# A nanobody against a nuclear transport factor 2 family protein

The target was a nuclear transport factor 2 family protein from Gammaproteobacteria.

Target sequence: MSQNAGTHDLQAVQAILMQYFDGLHRADTQKLSSIFDPHARLYAPGVRRSKKQWLELVANRPVPEALGHPFAYQVLSIELCGEQAMAKVSCPLLGRQFIDYLGLLKEDGDWRIVSKLYADNPFTPLNKTEEKPCHT

Starting nanobody, numbered sequentially along the chain: QVKLQESGGGLVQPGESLTLSCAVSVRDFSDVLAGWYRQAPGKQREMVASILDYEYIYYLDSVKGRFTVSRDNTKNTVKLQMNSLKPEDTAIYYCNAALFEGGDIGSYWGQGTQVTVSS

In silico complex, binder last:
């Protein structure tokens, strides 16, 4: 039976999410690679992408930090159940607003992102996190 | 298919001006992060200027005050006005667009246009 170490596992998942935001903001593909499972899959409408394909896109686009874009990523919710978690995050990135649903698993004592579901929301201006009334 | 076409390069004397233009074939240019990079022989490509909107404009330190980036969302173009050109500005200049296409933010490049400032 998995022991729910509540605070410890939640802190570990939160640390992964902070590394994810930093990795996006600095286009740090080594950091992003370290927090994603080797077989992670990334899905958007009409898109099925491997970890490697996604990291190549990150590596070949402008770097938000270098452009002076604000660090405005947010954790919206985390659902933790034993060795699995689902995180909903807001990522205002390079003029786009993404909502990502990140699936995480704990395997051999380590949490990793195994899935990313996301969609583009082009109506969110850079420098604003729009408050959505139906997030609960 | 995203296509970028640069124009306006050429050979000039020091102190002269050039305007580079880049047409970006996309459905929605308004949210495109557009910009200019350059690469001199034997050097790494470096960002010269970038514009998302007029709150977020980047310039390389060595071109500040001499170069101006602008965009025309009705013509889907980004321009680089280059004043007071120096021999060290000699490079191939590339247009770049970062935009949502194919389900994520990707980066797309033109083929480049040569700028030569005679010494």
């Amino acid at each position: 039976m998995s022991q729910n170490a509540g605070t410890h596992d939640l802190q570990a998942v939160q640390a992964i999410l902070m590394q994810y935001f930093d990795g996006l903001h600095r286009a740090d593909t080594q950091k992003l690679s370290s927090i994603f499972d080797p077989h992670a899959r990334l899905y958007a409408p009409g898109v099925r992408r491997s970890k490697k394909q996604w990291l190549e896109l990150v590596a070949n686009r402008p770097v938000p930090e270098a452009l002076g874009h604000p660090f405005a990523y947010q954790v919206l919710s985390i659902e933790l159940c034993g060795e699995q978690a689902m995180a909903k995050v807001s990522c205002p990135l390079l003029g786009r607003q993404f909502i990502d649903y990140l699936g995480l698993l704990k395997e051999d004592g380590d949490w990793r992102i195994v899935s990313k579901l996301y969609a583009d929301n082009p109506f969110t201006p850079l420098n604003k996190t729009e408050e959505k009334p139906c997030h609960t | 298919q995203v296509k970028l076409q640069e124009s306006g390069g050429g050979l000039v004397q020091p102190g002269e001006s050039l305007t580079l233009s880049c047409a970006v074939s996309v459905r929605d240019f308004s949210d495109v992060l557009a910009g200019w990079y350059r690469q001199a022989p034997g050097k790494q490509r470096e960002m010269v200027a970038s514009i998302l909107d007029y709150e977020y404009i980047y310039y390389l330190d060595s071109v500040k005050g001499r170069f101006t980036v602008s965009r025309d969302n009705t013509k889907n173009t980004v321009k680089l006005q280059m004043n007071s050109l120096k021999p060290e500005d000699t490079a191939i200049y590339y247009c770049n667009a970062a935009l949502f296409e194919g389900g994520d933010i990707g980066s797309y490049w033109g083929q480049g246009t040569q700028v030569t400032v005679s010494s």

All structures were computed, and each effect reported here reflects a prediction about the interface rather than a measurement.

## 1. p.Asp104Glu

The first substitution lengthened Asp104 in the nanobody's CDR3, which formed a salt bridge with target Arg61, hydrogen-bonded to Trp54 and Tyr118, and lay against Leu57 and Tyr118. It was predicted to impair binding severely, and no reliable complex emerged. Glutamate kept the charge, so its extra methylene probably carried the carboxylate out of register with these partners.

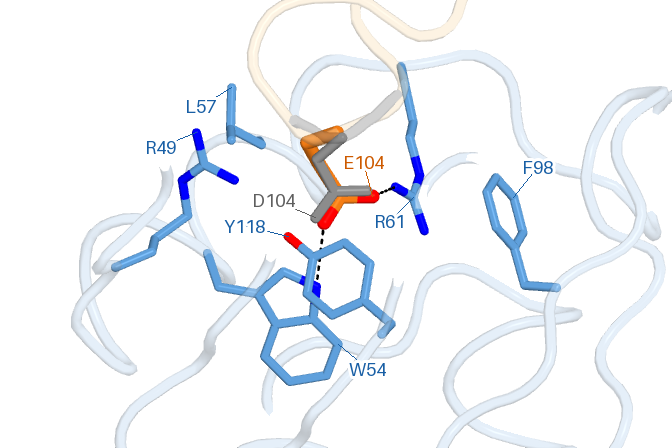
The p.Asp104Glu site with target Trp54, Arg61 and Tyr118 (old side chain gray, new one orange, target residues blue). Each close-up shows one of several predicted models, with close polar atoms joined by dashes; a bond that most other predictions lack is treated as absent in the text.

## 2. p.Ile105Asp

Next door, Ile105 nestled among target Arg61, Leu93, Leu94, Arg96 and Phe98, with a backbone hydrogen bond to Arg61. The aspartate variant ranked far lower and could not be placed with confidence. Despite the nearby arginines, burying a charge among leucines and a phenylalanine was probably too costly.

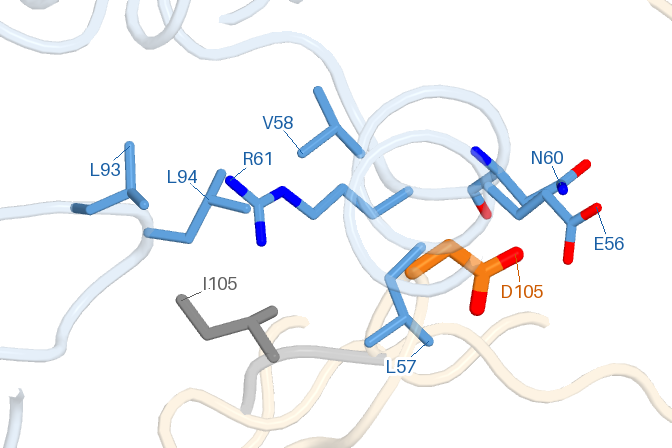
The p.Ile105Asp variant laid onto the earlier design's pose, with target Arg61, Leu93 and Leu94.

## 3. p.Tyr56Ser

In CDR2, Tyr56 rested against His69 and Pro70 in a target loop. With serine there, the nanobody was expected to be a much weaker binder. Its position on the target became uncertain, plausibly because so short a side chain could not replace the ring's broad contact surface.

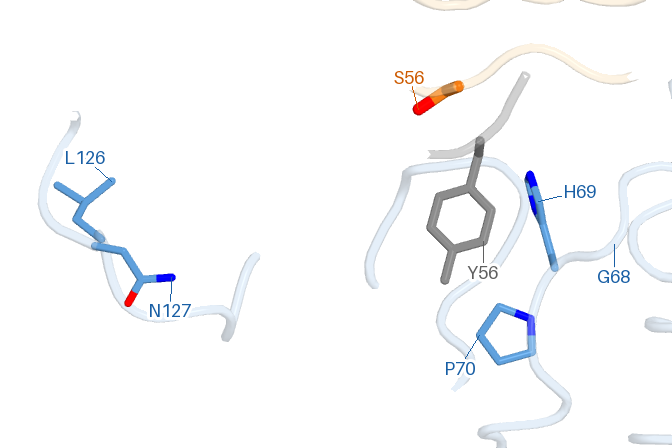
The p.Tyr56Ser site beside target His69 and Pro70.

## 4. p.Ile105Pro

Proline was then tried at nanobody Ile105, the residue lodged between the target's Leu93, Leu94, Phe98 and neighboring arginines. This variant ranked lower and gave no dependable model of the complex. Although nonpolar, proline lacks an amide hydrogen and constrains the backbone, so it may have disturbed both the bond to Arg61 and the side-chain fit.

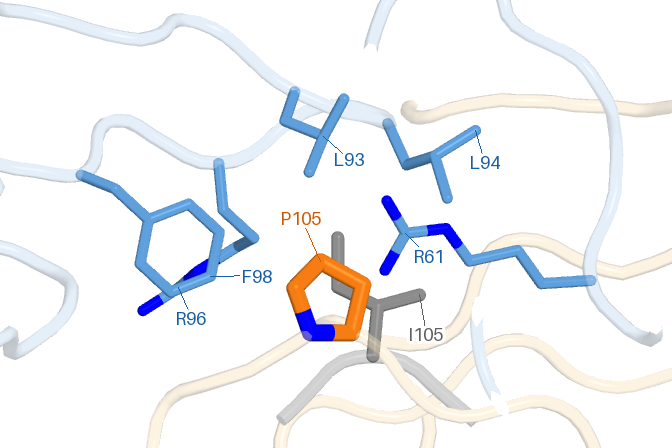
The p.Ile105Pro site with target Arg61, Leu93, Leu94, Arg96 and Phe98.

## 5. p.Ser50Gly

Ser50 of CDR2 only grazed target Leu67. Replacing it with glycine was predicted to impair binding greatly, leaving no convincing pose. So slight a contact did not explain the loss; serine may instead have supported the local structure of the nanobody.

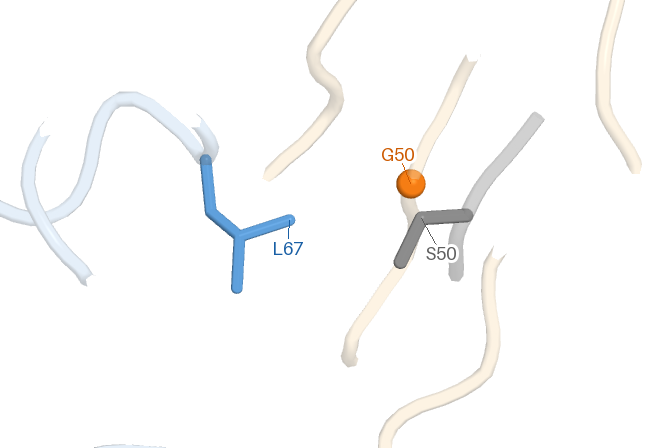
The p.Ser50Gly site near target Leu67.

## 6. p.Tyr56Phe

This substitution removed the hydroxyl from nanobody Tyr56, which lay on target His69 and Pro70. The variant ranked about level with the current lead and was not retained. Phe56 still met Pro70, though the His69 contact and the backbone bond from Ile105 to target Arg61 dropped out. Taken with the serine result, this suggested that the ring mattered more than the hydroxyl.

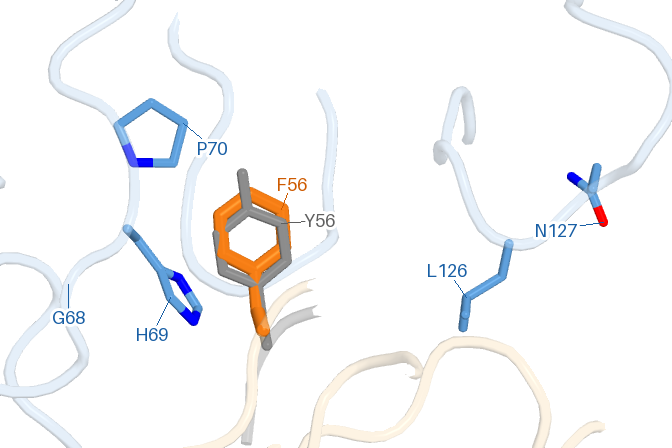
The p.Tyr56Phe site beside target His69 and Pro70.

## 7. p.Leu33Gly

Leu33 in CDR1 made hydrophobic contact with target Pro62 and Leu67. The glycine variant was expected to be a far weaker binder, and its docking was unresolved. Removing the side chain probably left a gap over this nonpolar patch and may also have loosened the loop.

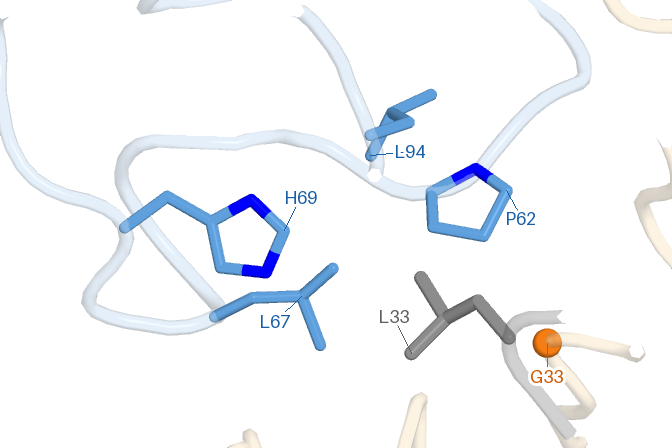
The p.Leu33Gly site with target Pro62 and Leu67.

## 8. p.Asp104Ser

Serine replaced nanobody Asp104, the partner of target Trp54, Arg61 and Tyr118. The variant ranked far lower, with no trustworthy pose. A short, neutral side chain could not supply the salt bridge, and since glutamate had also fared badly, the site appeared to require both the charge and the reach of aspartate.

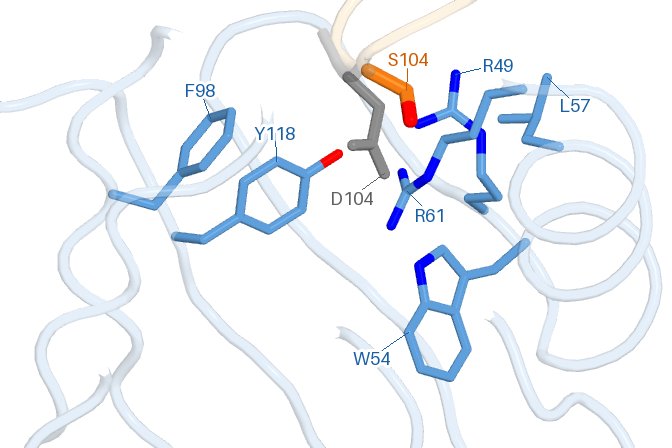
The p.Asp104Ser site with target Trp54, Arg61 and Tyr118.

## 9. p.Ser107Thr

Ser107 of CDR3 hydrogen-bonded to the backbone of target Asn60 and sat against Arg61. Threonine was predicted to impair binding, and the complex could not be modelled reliably. The hydroxyl was still available, but the added methyl may have crowded the site or turned it away from Asn60.

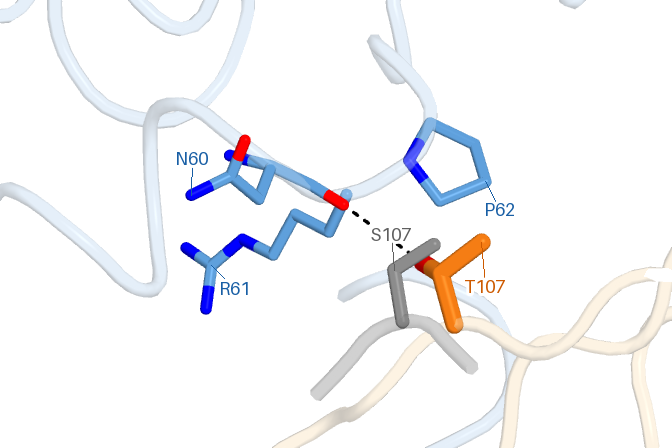
The p.Ser107Thr site beside target Asn60 and Arg61.

## 10. p.Gly102Phe

Gly102 in CDR3 made a backbone hydrogen bond to Arg49 on a target strand. With phenylalanine there, the nanobody was expected to be a stronger binder, and this variant became the current lead. The bond persisted, but the ring made no steady new contact that explained the gain. Replacing a flexible glycine may have steadied the loop.

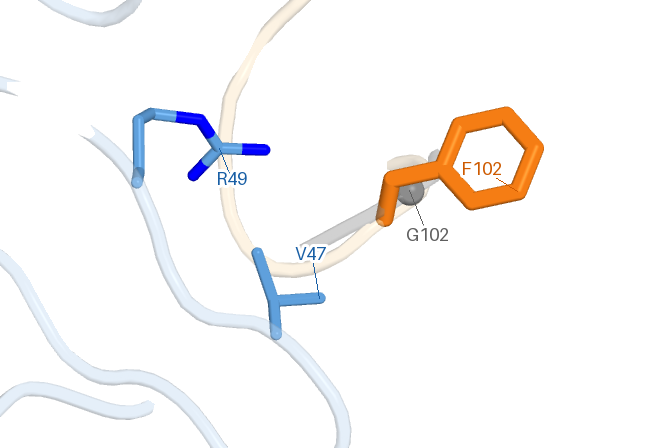
The p.Gly102Phe site near target Val47 and Arg49.

## 11. p.Phe100Leu

Nearby in CDR3, Phe100 covered target Arg96, Phe98 and Asp120. Leucine was predicted to improve binding and was carried forward alongside Phe102. It touched the same residues, while nanobody Asp31 gained a backbone hydrogen bond with Arg96. The smaller hydrophobic side chain perhaps let the surfaces settle together more comfortably.

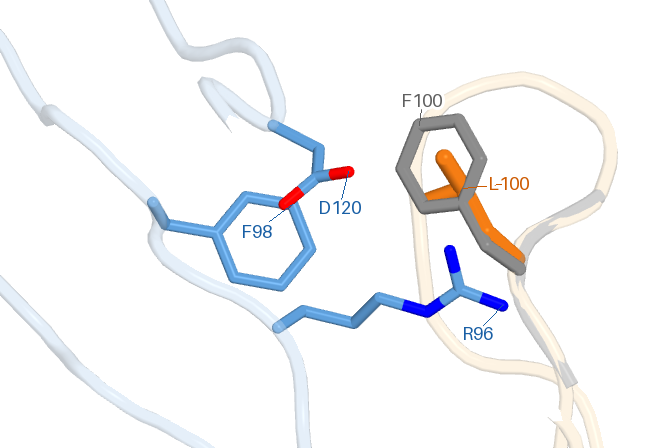
The p.Phe100Leu site with target Arg96, Phe98 and Asp120.

## 12. p.Leu99Ala

Leu99, also in CDR3, only brushed target Arg96. Trimming it to alanine gave a variant that ranked higher and took over as the current lead. Ala99 had no persistent target contact, and both the Asp31 backbone bond to Arg96 and a contact between nanobody Leu33 and target Leu94 disappeared. The contacts did not account for the improvement, which may have arisen within the loop itself.

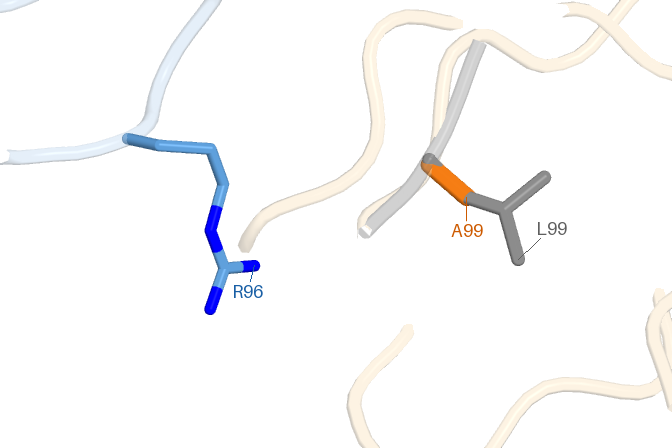
The p.Leu99Ala site near target Arg96.

## 13. p.Asp31Glu

Asp31 of CDR1 lay against target Arg96 and formed a salt bridge with it. Glutamate left predicted binding essentially unchanged, so the current lead kept aspartate. Glu31 merely skimmed Leu94, Gly95 and Arg96, without the salt bridge, suggesting that this ion pair contributed little.

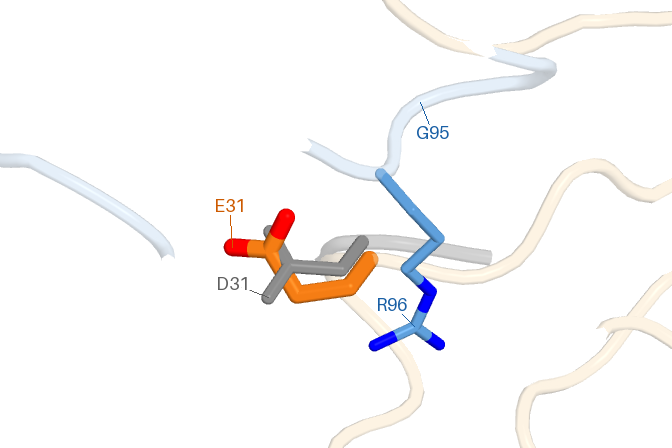
The p.Asp31Glu site beside target Gly95 and Arg96.

## 14. p.Tyr58Asp

Tyr58 in CDR2 leaned on Leu67 of a target helix. The aspartate variant was expected to be a weaker binder. Asp58 made only glancing contact with Ala66, Leu67 and Gly68, and nanobody Tyr56 lost touch with His69. Leu33 picked up target His69 and Leu94, and Asp31 regained its backbone bond to Arg96, but these gains apparently could not offset trading aromatic cover on a leucine for a charge.

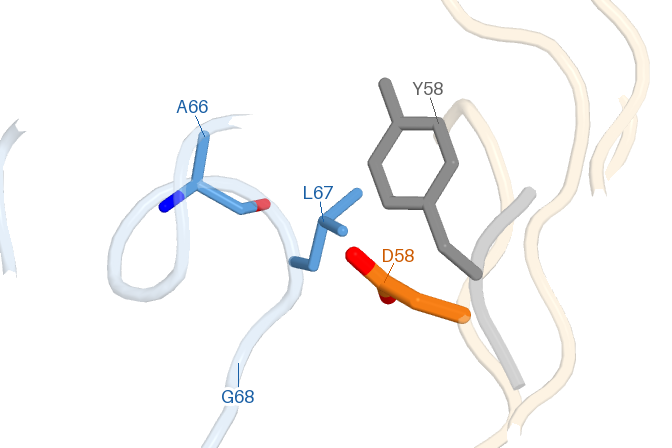
The p.Tyr58Asp site with target Ala66, Leu67 and Gly68.

## 15. p.Gly106Gln

Gly106 of CDR3 had only marginal contact with target Leu57. The glutamine variant ranked about the same as the current lead and was not adopted. Gln106 settled against Leu57, while nanobody Asp31 exchanged its packing against Arg96 for a backbone hydrogen bond. There seemed to be room for a side chain here, but little reward for this one.

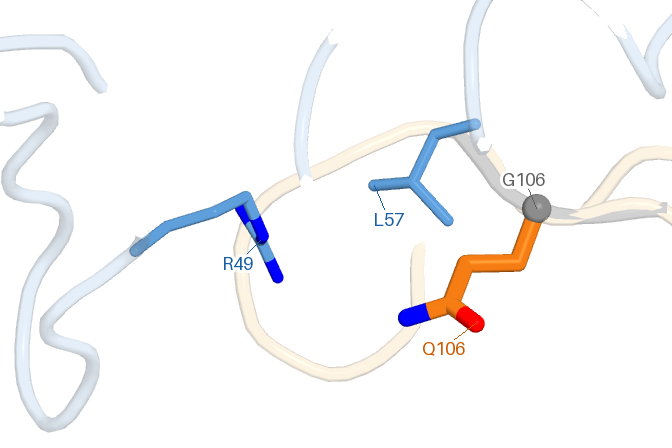
The p.Gly106Gln site near target Arg49 and Leu57.

## 16. p.Phe102Met

Methionine replaced nanobody Phe102, whose backbone bonded to target Arg49. No appreciable change in binding was predicted, and phenylalanine stayed. Met102 preserved the bond and added contact with Val47. The earlier gain over glycine therefore probably did not depend on an aromatic ring.

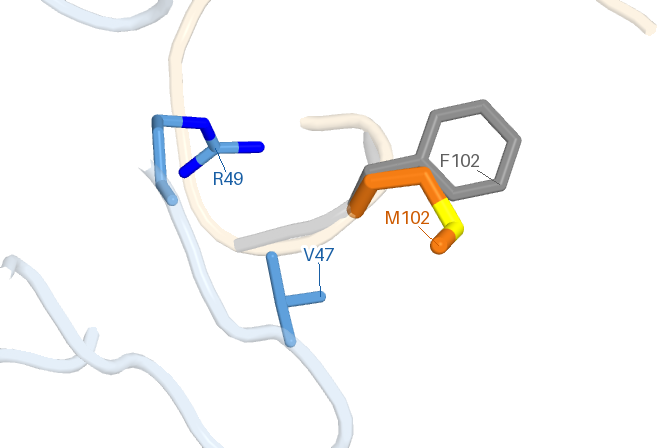
The p.Phe102Met site with target Val47 and Arg49.

## 17. p.Ser107Gly

This substitution removed the side chain of nanobody Ser107, which bonded to the target's Asn60 backbone and contacted Arg61. The variant ranked far lower. Gly107 hardly reached either residue, and the hydrogen bond was gone. Considered with threonine, this pointed to a need for a hydroxyl on a small, unbranched side chain.

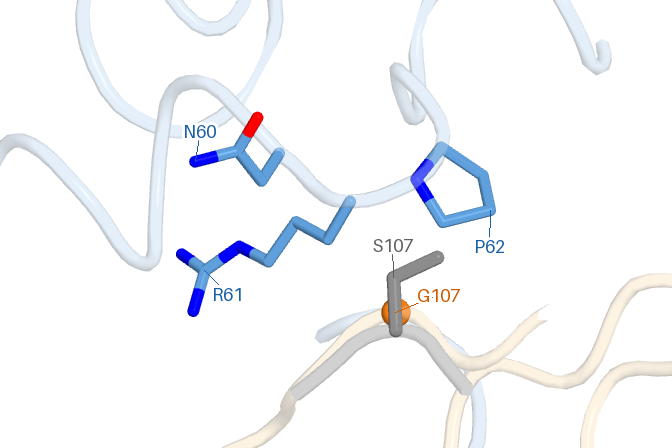
The p.Ser107Gly site beside target Asn60 and Arg61.

## 18. p.Leu52Ile

Leu52 of CDR2 lay over target Gly95. Its isomer isoleucine was predicted to impair binding. Ile52 kept the Gly95 contact, but nanobody Leu33 lost its hold on target Pro62. Moving the branch closer to the backbone may have displaced neighboring side chains.

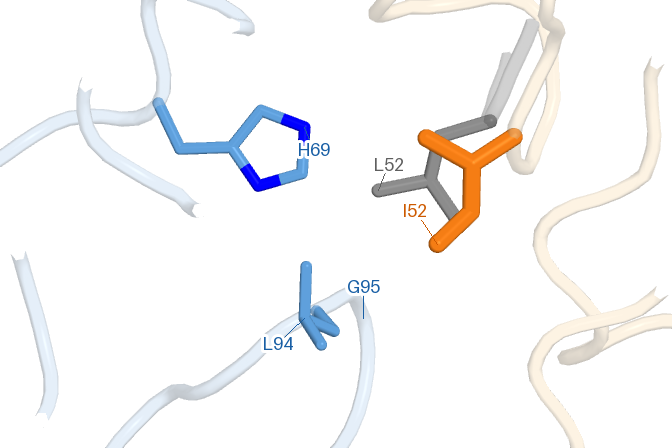
The p.Leu52Ile site with target His69, Leu94 and Gly95.

## The final design and what the target favors

The best design was the variant from the twelfth step, combining p.Gly102Phe, p.Phe100Leu and p.Leu99Ala. It ranked far higher than the starting nanobody, although its modelled interface was only moderately confident.

Final sequence: QVKLQESGGGLVQPGESLTLSCAVSVRDFSDVLAGWYRQAPGKQREMVASILDYEYIYYLDSVKGRFTVSRDNTKNTVKLQMNSLKPEDTAIYYCNAAALEFGDIGSYWGQGTQVTVSS

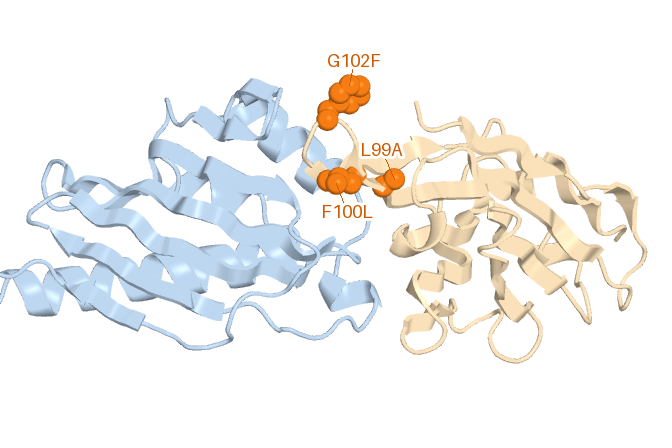
The whole final complex, with the target pale blue, the nanobody pale orange and side chains that differ from the start as orange spheres.

The predictions favored a precisely fitted CDR3: Asp104 to engage target Trp54, Arg61 and Tyr118, Ile105 to fill the site lined by Leu93, Leu94 and Phe98, and Ser107 to reach the Asn60 backbone. Around this core, they preferred alanine at nanobody position 99, leucine at 100, and phenylalanine or methionine at 102.

The target's Pro62, Leu67 and Pro70 appeared to want nonpolar cover, supplied by nanobody Leu33, Tyr58 and an aromatic ring at 56, with Leu52 over target Gly95. Nanobody positions 31 and 106 tolerated the substitutions tried. The changes to avoid, on these predictions, were a charge at 58 or 105, proline at 105, a different length or charge at 104, branching next to the backbone at 52 or 107, serine at 56, and glycine at 33, 50 or 107.